# Designing a minibinder against septicolysin

The target is septicolysin from Succinivibrio: MTLAEALMERAELKAKISAVSERIEDNILVQDNEAPGEDPKELLPELSSSIQRLRVLISQINRTNCITLIDGESLTDLIARRDCLMLEISSYKDFTETSRRSTDRARGSEIKIRPCIEVKELQKRLDTLSKELRELEVKLQRANWNTELIEG

The starting binder, 90 residues long, is: QELRFSRDAVERAAEKAFEAAASLENSPEEKEEAKKALSDMLDLFDKREKGGEDLTPKEVMEVLRELRRKEKSDAAEEFILLFLGGLFRQ

Backbone model:
Amino acid sequence: MTLAEALMERAELKAKISAVSERIEDNILVQDNEAPGEDPKELLPELSSSIQRLRVLISQINRTNCITLIDGESLTDLIARRDCLMLEISSYKDFTETSRRSTDRARGSEIKIRPCIEVKELQKRLDTLSKELRELEVKLQRANWNTELIEG
Amino acid sequence: QELRFSRDAVERAAEKAFEAAASLENSPEEKEEAKKALSDMLDLFDKREKGGEDLTPKEVMEVLRELRRKEKSDAAEEFILLFLGGLFRQ
Repeated sequence: MTLAEALMERAELKAKISAVSERIEDNILVQDNEAPGEDPKELLPELSSSIQRLRVLISQINRTNCITLIDGESLTDLIARRDCLMLEISSYKDFTETSRRSTDRARGSEIKIRPCIEVKELQKRLDTLSKELRELEVKLQRANWNTELIEG
Repeated sequence: QELRFSRDAVERAAEKAFEAAASLENSPEEKEEAKKALSDMLDLFDKREKGGEDLTPKEVMEVLRELRRKEKSDAAEEFILLFLGGLFRQ
């Protein structure tokens, strides 16, 4: 299977585990002399099997990410760059918002407040980072779509 | 509670992916190619929703494979990949 299909199966397994856990919880307490609508003891093996499959799949995905190179970078490295770029973008959004608020207060305040970094400069950097993030995401997803999962 | 996607959730993800793809495009032609891919994607999802049920991950992937075969442009591929990342980010 491809790495993209493995990521899909991982998402499906997480949803299944949540659903089976809820069914067990809903049926674990019953009134005296009544049986549960579903026997939770029969659901426990399904939960355990699904978690074991998820563990194997996570290990296979992580292994595939470490050894797959795109332009000399592993998928692990690309994911780290994407995550840190997302963090930087989030930070610059906050800086831009704060800089705009300082300008607004200067209009209505007796105390003169000015931004030490111009909103224009922050926005220019944010636009550059946002483009880099989108390019990196396309590169990562193309790799996910075209890479075979290492199942060994 | 199987993992499923409502038509509204898919549409919102597709619109976000289009906005991201359009920001990468340098020409009106490339933007129109991405816009056509968005329209075709939503039409394909509408066809699969005829039973009134939310879409499974497999149905979403089938739509993406069909769209990839139909839309050969780099702009459409970038849109598809950004959409995939929005739903199945690692």

The target site is helical. It offers nonpolar surface at L7, M8, A11, I79, V138 and W145, polar groups at N65, Q141 and N144, and charges including E5, E12, R82, R134 and R142. All structures and binding outcomes here come from computation, not measurement.

Each candidate alters the parent sequence, meaning the best design so far.

## A to G at position 20, Q to R at position 90

Problem: How do glycine in helix 1 and arginine at the binder's tail fare?

Solution: The candidate ranks worse. Binder Q90 rests against target L7 and I79 and hydrogen-bonds to N65 and N144, whereas R90 only grazes target L7 and R10. Position 20 also loses most of its contact with target R134, so either swap could be responsible.

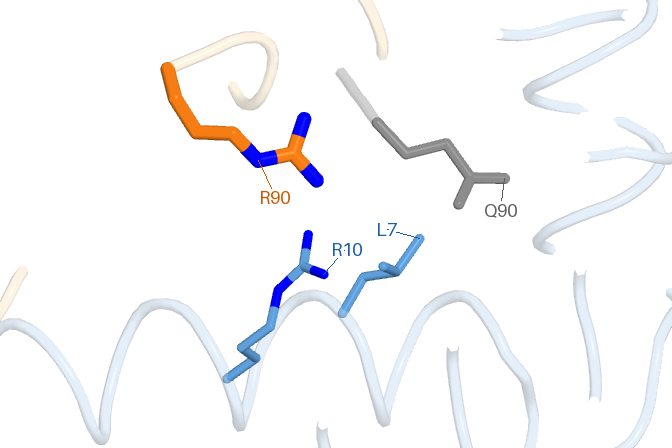
Q to R at position 90 near target L7 and R10, with the old binder overlaid on the new pose, the old side chain gray, the new orange and target residues blue. Here and below, any dashes link polar atoms that lie close in one sampled model; the discussion ignores those that don't recur across predictions.

## E to R at position 77, E to K at position 78

Problem: What follows from reversing two charges on helix 4?

Solution: Predicted binding is about the same, and the parent sequence stays. Position 77 loses its salt bridge to target R142, while position 78 still lies against target V138. That bridge appears dispensable.

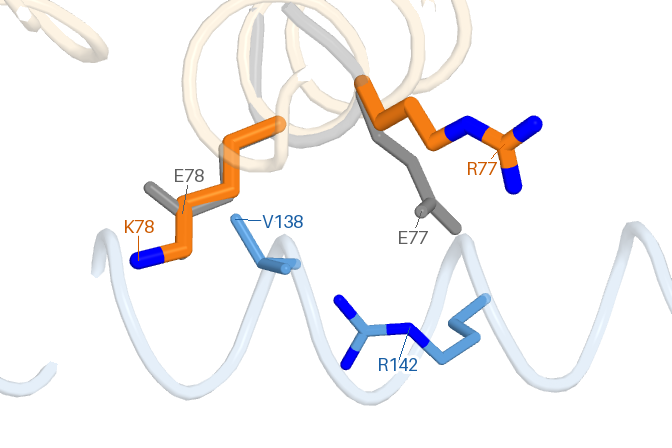
E to R at position 77 and E to K at position 78, with target V138 and R142.

## R to K at position 65, Q to N at position 90

Problem: Do conservative swaps in helix 3 and the tail matter?

Solution: Together they are predicted to strengthen binding, and both enter the parent sequence. Binder K65 preserves the salt bridge to target E5 and the packing against W145. Binder N90 keeps the glutamine's contacts and adds a backbone hydrogen bond with target R82, while binder R89 gains one with target R10. The shorter amide may seat the tail better, though neither swap is tested alone.

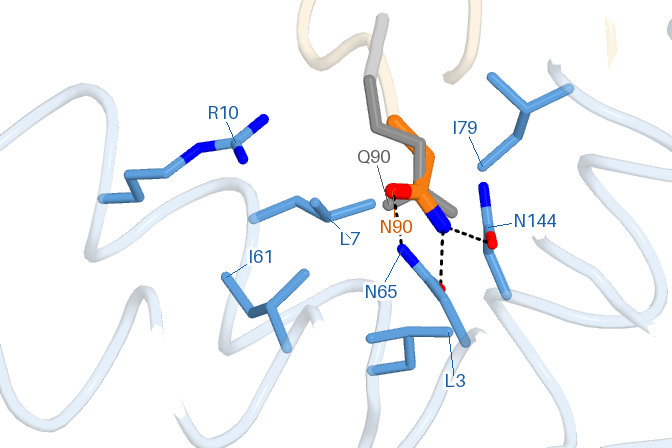
Q to N at position 90, among target L7, N65, I79 and N144.

## E to M at position 78, N to D at position 90

Problem: What do methionine on helix 4 and an acidic final residue do?

Solution: Predicted binding is weaker. Position 78 still meets target V138. Binder D90 forms a salt bridge with target R82 but loses the hydrogen bond to target N65, and binder F88 and R89 shed contacts. The disturbed tail may outweigh the new charge pair.

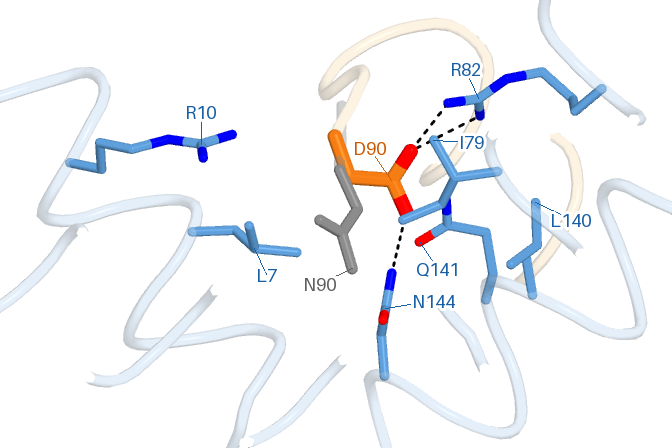
N to D at position 90, with target L7, R10, I79, R82 and N144.

## P to K at position 57

Problem: How does lysine compare with proline in helix 3?

Solution: It ranks worse. Binder K57 still lies against target M8 and E12 and adds a salt bridge to E12. However, binder L64 and R68 lose their packing against target W145, and binder K65 loses its bridge to target E5. Rigid proline may help position this helix.

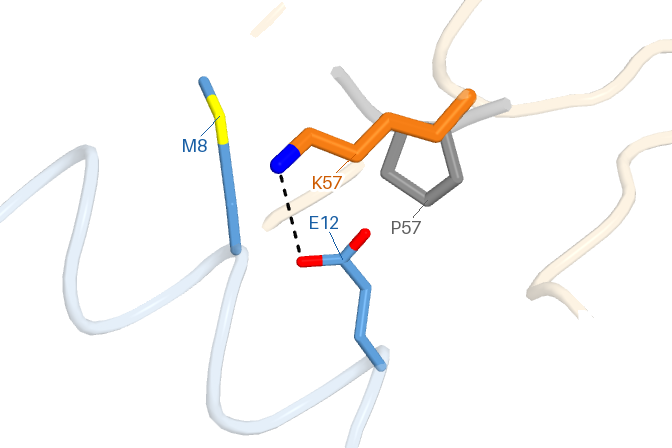
P to K at position 57, beside target M8 and E12.

## L to V at position 82, G to Y at position 85

Problem: What happens when one helix 4 residue shrinks and another grows?

Solution: The candidate ranks far worse, and no reliable bound arrangement emerges. In the parent sequence, L82 rests on target V138 and G85 skims target Q141. Tyrosine may not fit in glycine's space, but valine, a poorer helix former than leucine, could also contribute.

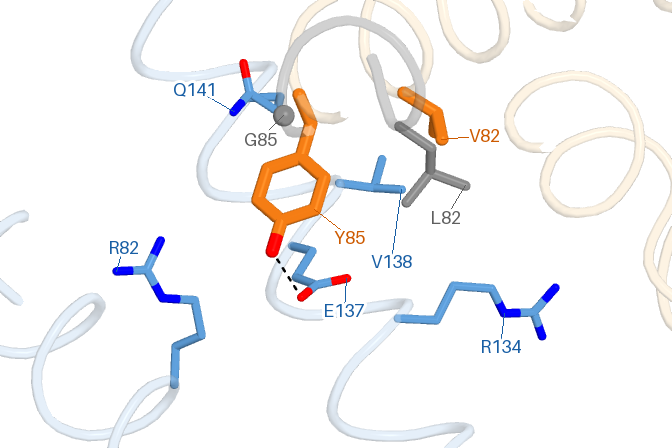
L to V at position 82 and G to Y at position 85, near target E137, V138 and Q141.

## Q to G at position 1, D to S at position 54

Problem: Does trimming two loop residues change the ranking?

Solution: It is essentially unchanged, so neither swap is kept. Position 1 still only brushes the target around A15 and A19, and position 54 has no lasting contact either way. Small shifts may cancel: binder E25 gains a salt bridge to target K131, while binder A20 and L24 lose packing against target R134.

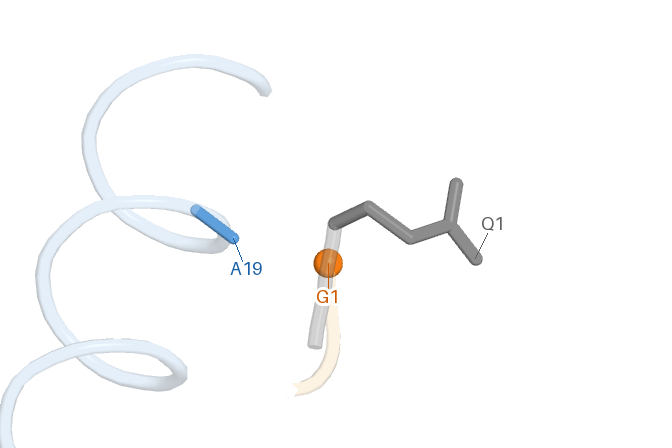
Q to G at position 1, near target A19.

## P to Y at position 57

Problem: How does an aromatic ring fare at this helix 3 position?

Solution: Predicted binding is far weaker. Like proline, tyrosine meets target M8 and E12, but the binder's tail loses contacts with target L7, R10 and R82. Added bulk or lost rigidity may shift the binder enough to unsettle its tail.

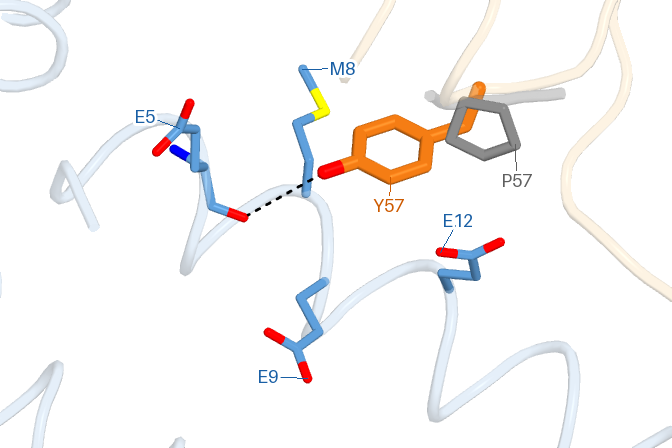
P to Y at position 57, with target E5, M8, E9 and E12.

## L to I at position 84, N to V at position 90

Problem: What do beta-branched side chains do in helix 4 and the tail?

Solution: They are predicted to weaken binding. Position 84 stays against target W145. Binder V90 keeps target L7 and makes backbone hydrogen bonds, but loses target I79, N65 and N144. Valine's side chain cannot hydrogen-bond, which plausibly contributes.

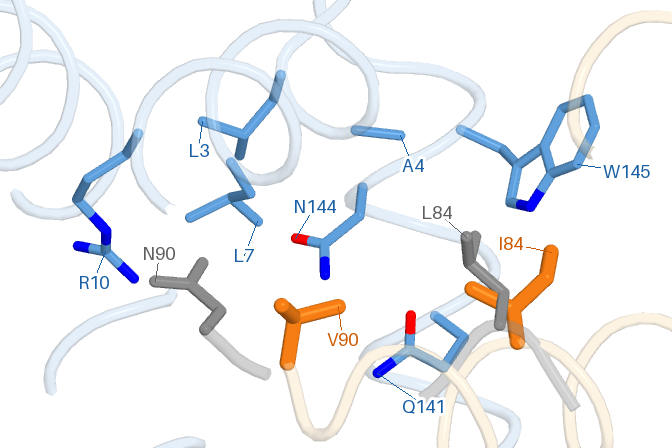
L to I at position 84 and N to V at position 90, with target L7, Q141, N144 and W145.

## L to Q at position 24, K to I at position 65

Problem: What if helix 1 gains a polar group and helix 3 loses a charge?

Solution: This candidate ranks far worse. Position 24 leaves target R134 and only grazes D127. Binder I65 holds neither target E5 nor W145, whereas lysine's charged tip and long stem suit both. New salt bridges to target K131 and R134 apparently cannot compensate, and either swap may carry the cost.

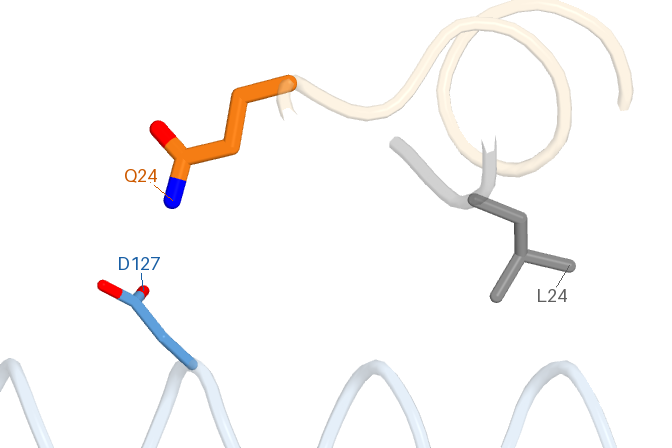
L to Q at position 24 near target D127, with the old binder overlaid on the new pose.

## P to R at position 57

Problem: How does arginine fare in place of the helix 3 proline?

Solution: The swap is predicted to weaken binding. Binder R57 retains target M8 and E12 and adds a salt bridge to E12, so the contacts do not explain the decline. With lysine and tyrosine also ranking lower, proline's compact, constrained shape probably matters.

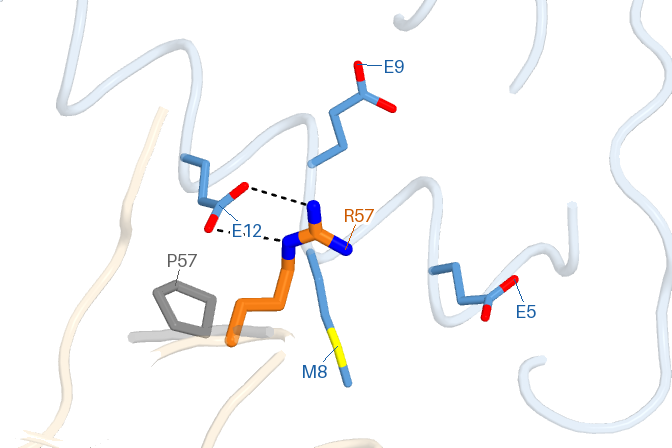
P to R at position 57, with target E5, M8, E9 and E12.

## F to Y at position 88

Problem: What does adding a hydroxyl to the tail's aromatic ring do?

Solution: The candidate ranks worse. Binder F88 nestles against target L7, M8 and A11. Tyrosine loses the L7 contact, although it gains a backbone hydrogen bond with target Q141. This nonpolar patch may accommodate a hydroxyl poorly.

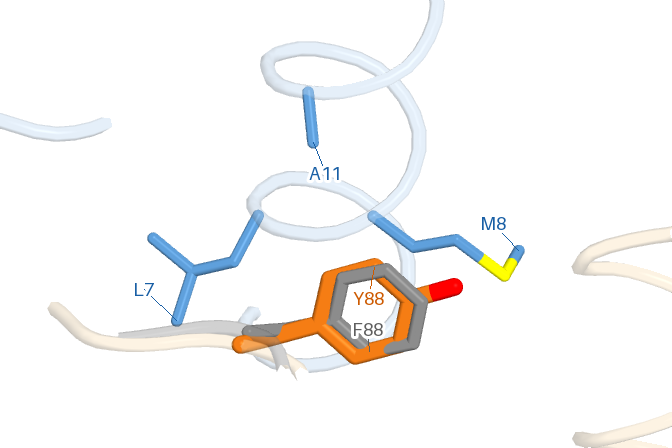
F to Y at position 88, beside target L7, M8 and A11.

## L to I at position 3, R to W at position 89

Problem: How do these swaps near the binder's two ends fare?

Solution: They rank far worse, and the binder cannot be placed with confidence. In the parent sequence, L3 meets target A11 and E12, while R89 lies along target R82 and M86 and forms a salt bridge with E137. Bulky, neutral tryptophan cannot supply that bridge, though its effect is not separated from isoleucine's.

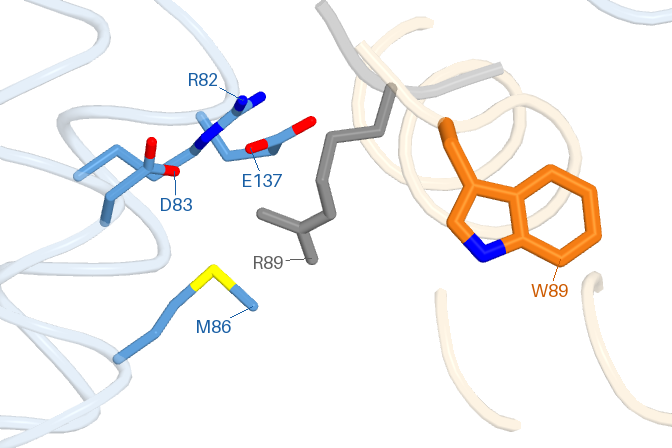
R to W at position 89, with target R82, D83, M86 and E137.

## R to E at position 68, L to V at position 81

Problem: What comes of a reversed charge on helix 3 and a smaller residue on helix 4?

Solution: Predicted binding holds about level, and the parent sequence stays. Binder E68 keeps the packing against target W145 and adds a hydrogen bond to it. Binder V81 retains target Q141 and R142 and also meets W145. Both positions seem tolerant while their packing survives.

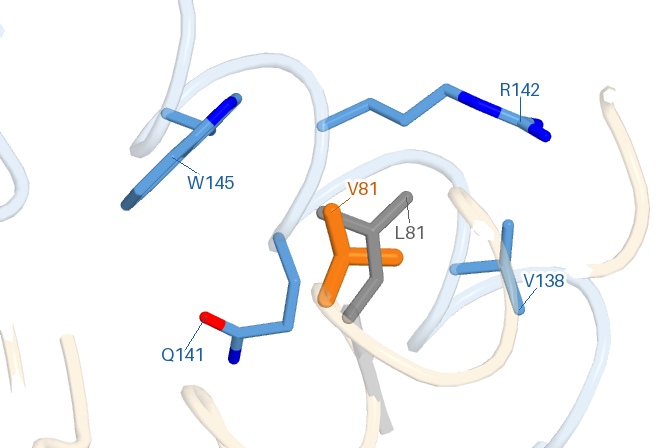
L to V at position 81, with target V138, Q141, R142 and W145.

## Q to G at position 1

Problem: What does glycine at the binder's first position do by itself?

Solution: It ranks better and joins the parent sequence. Both residues make only glancing contact with target A15 and A19, so the contacts leave the gain unexplained. The earlier pairing with D to S at position 54 may have masked it.

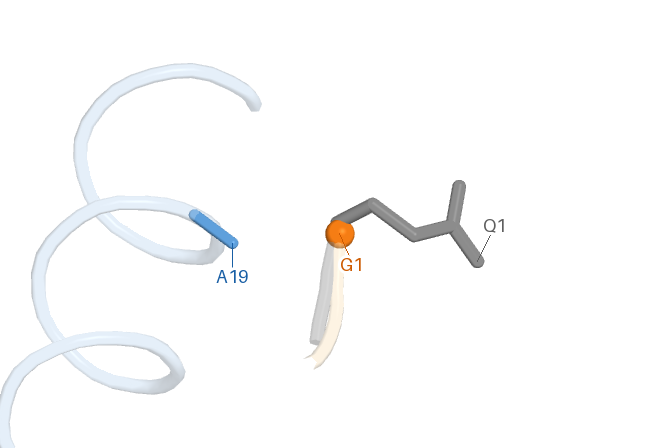
Q to G at position 1, beside target A19.

## K to R at position 58, R to M at position 68

Problem: How does helix 3 respond when one positive residue is exchanged and another becomes nonpolar?

Solution: Predicted binding is stronger, and both swaps are kept. Position 58 still only skims target M8 and E12. Binder M68 gives up a hydrogen bond to target N146 but stays against W145, which binder L81 now also reaches. A more nonpolar surround may suit that tryptophan, although neither swap is isolated.

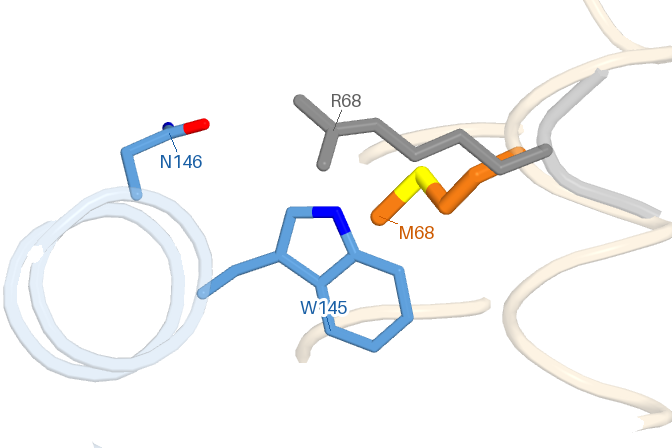
R to M at position 68, with target W145 and N146.

## The final design

This last candidate is the best overall: GELRFSRDAVERAAEKAFEAAASLENSPEEKEEAKKALSDMLDLFDKREKGGEDLTPREVMEVLKELMRKEKSDAAEEFILLFLGGLFRN

It ranks far better than the start and carries Q to G at position 1, K to R at position 58, R to K at position 65, R to M at position 68 and Q to N at position 90.

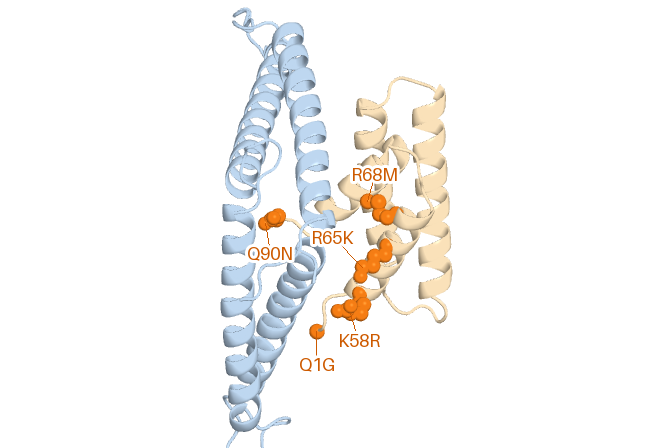
The final complex, with the target pale blue, the binder pale orange and side chains that differ from the start as orange spheres.

## What this target wants from a binder

The predictions favor nonpolar side chains around target W145, supplied by binder M61, L64, M68, L81 and L84. Beside them, a long positive residue at binder position 65 reaches both W145 and E5 on the target. Binder A20 and L24 cover target R134, and binder L82 covers target V138.

In the binder's tail, they favor phenylalanine at 88 against target L7, M8 and A11, arginine at 89 (finally paired with target D83), and a short neutral amide at 90 that hydrogen-bonds to target N65 and N144. Proline is preferred at binder position 57 and glycine at position 1, while charge at 77 and 78 seems to matter little.

The predictions argue against replacing binder P57 or adding a hydroxyl at 88. Less directly, paired swaps warn against large aromatics at 85 or 89 and against losing the amide at 90. A new salt bridge is no guarantee of stronger predicted binding, especially when existing packing is lost.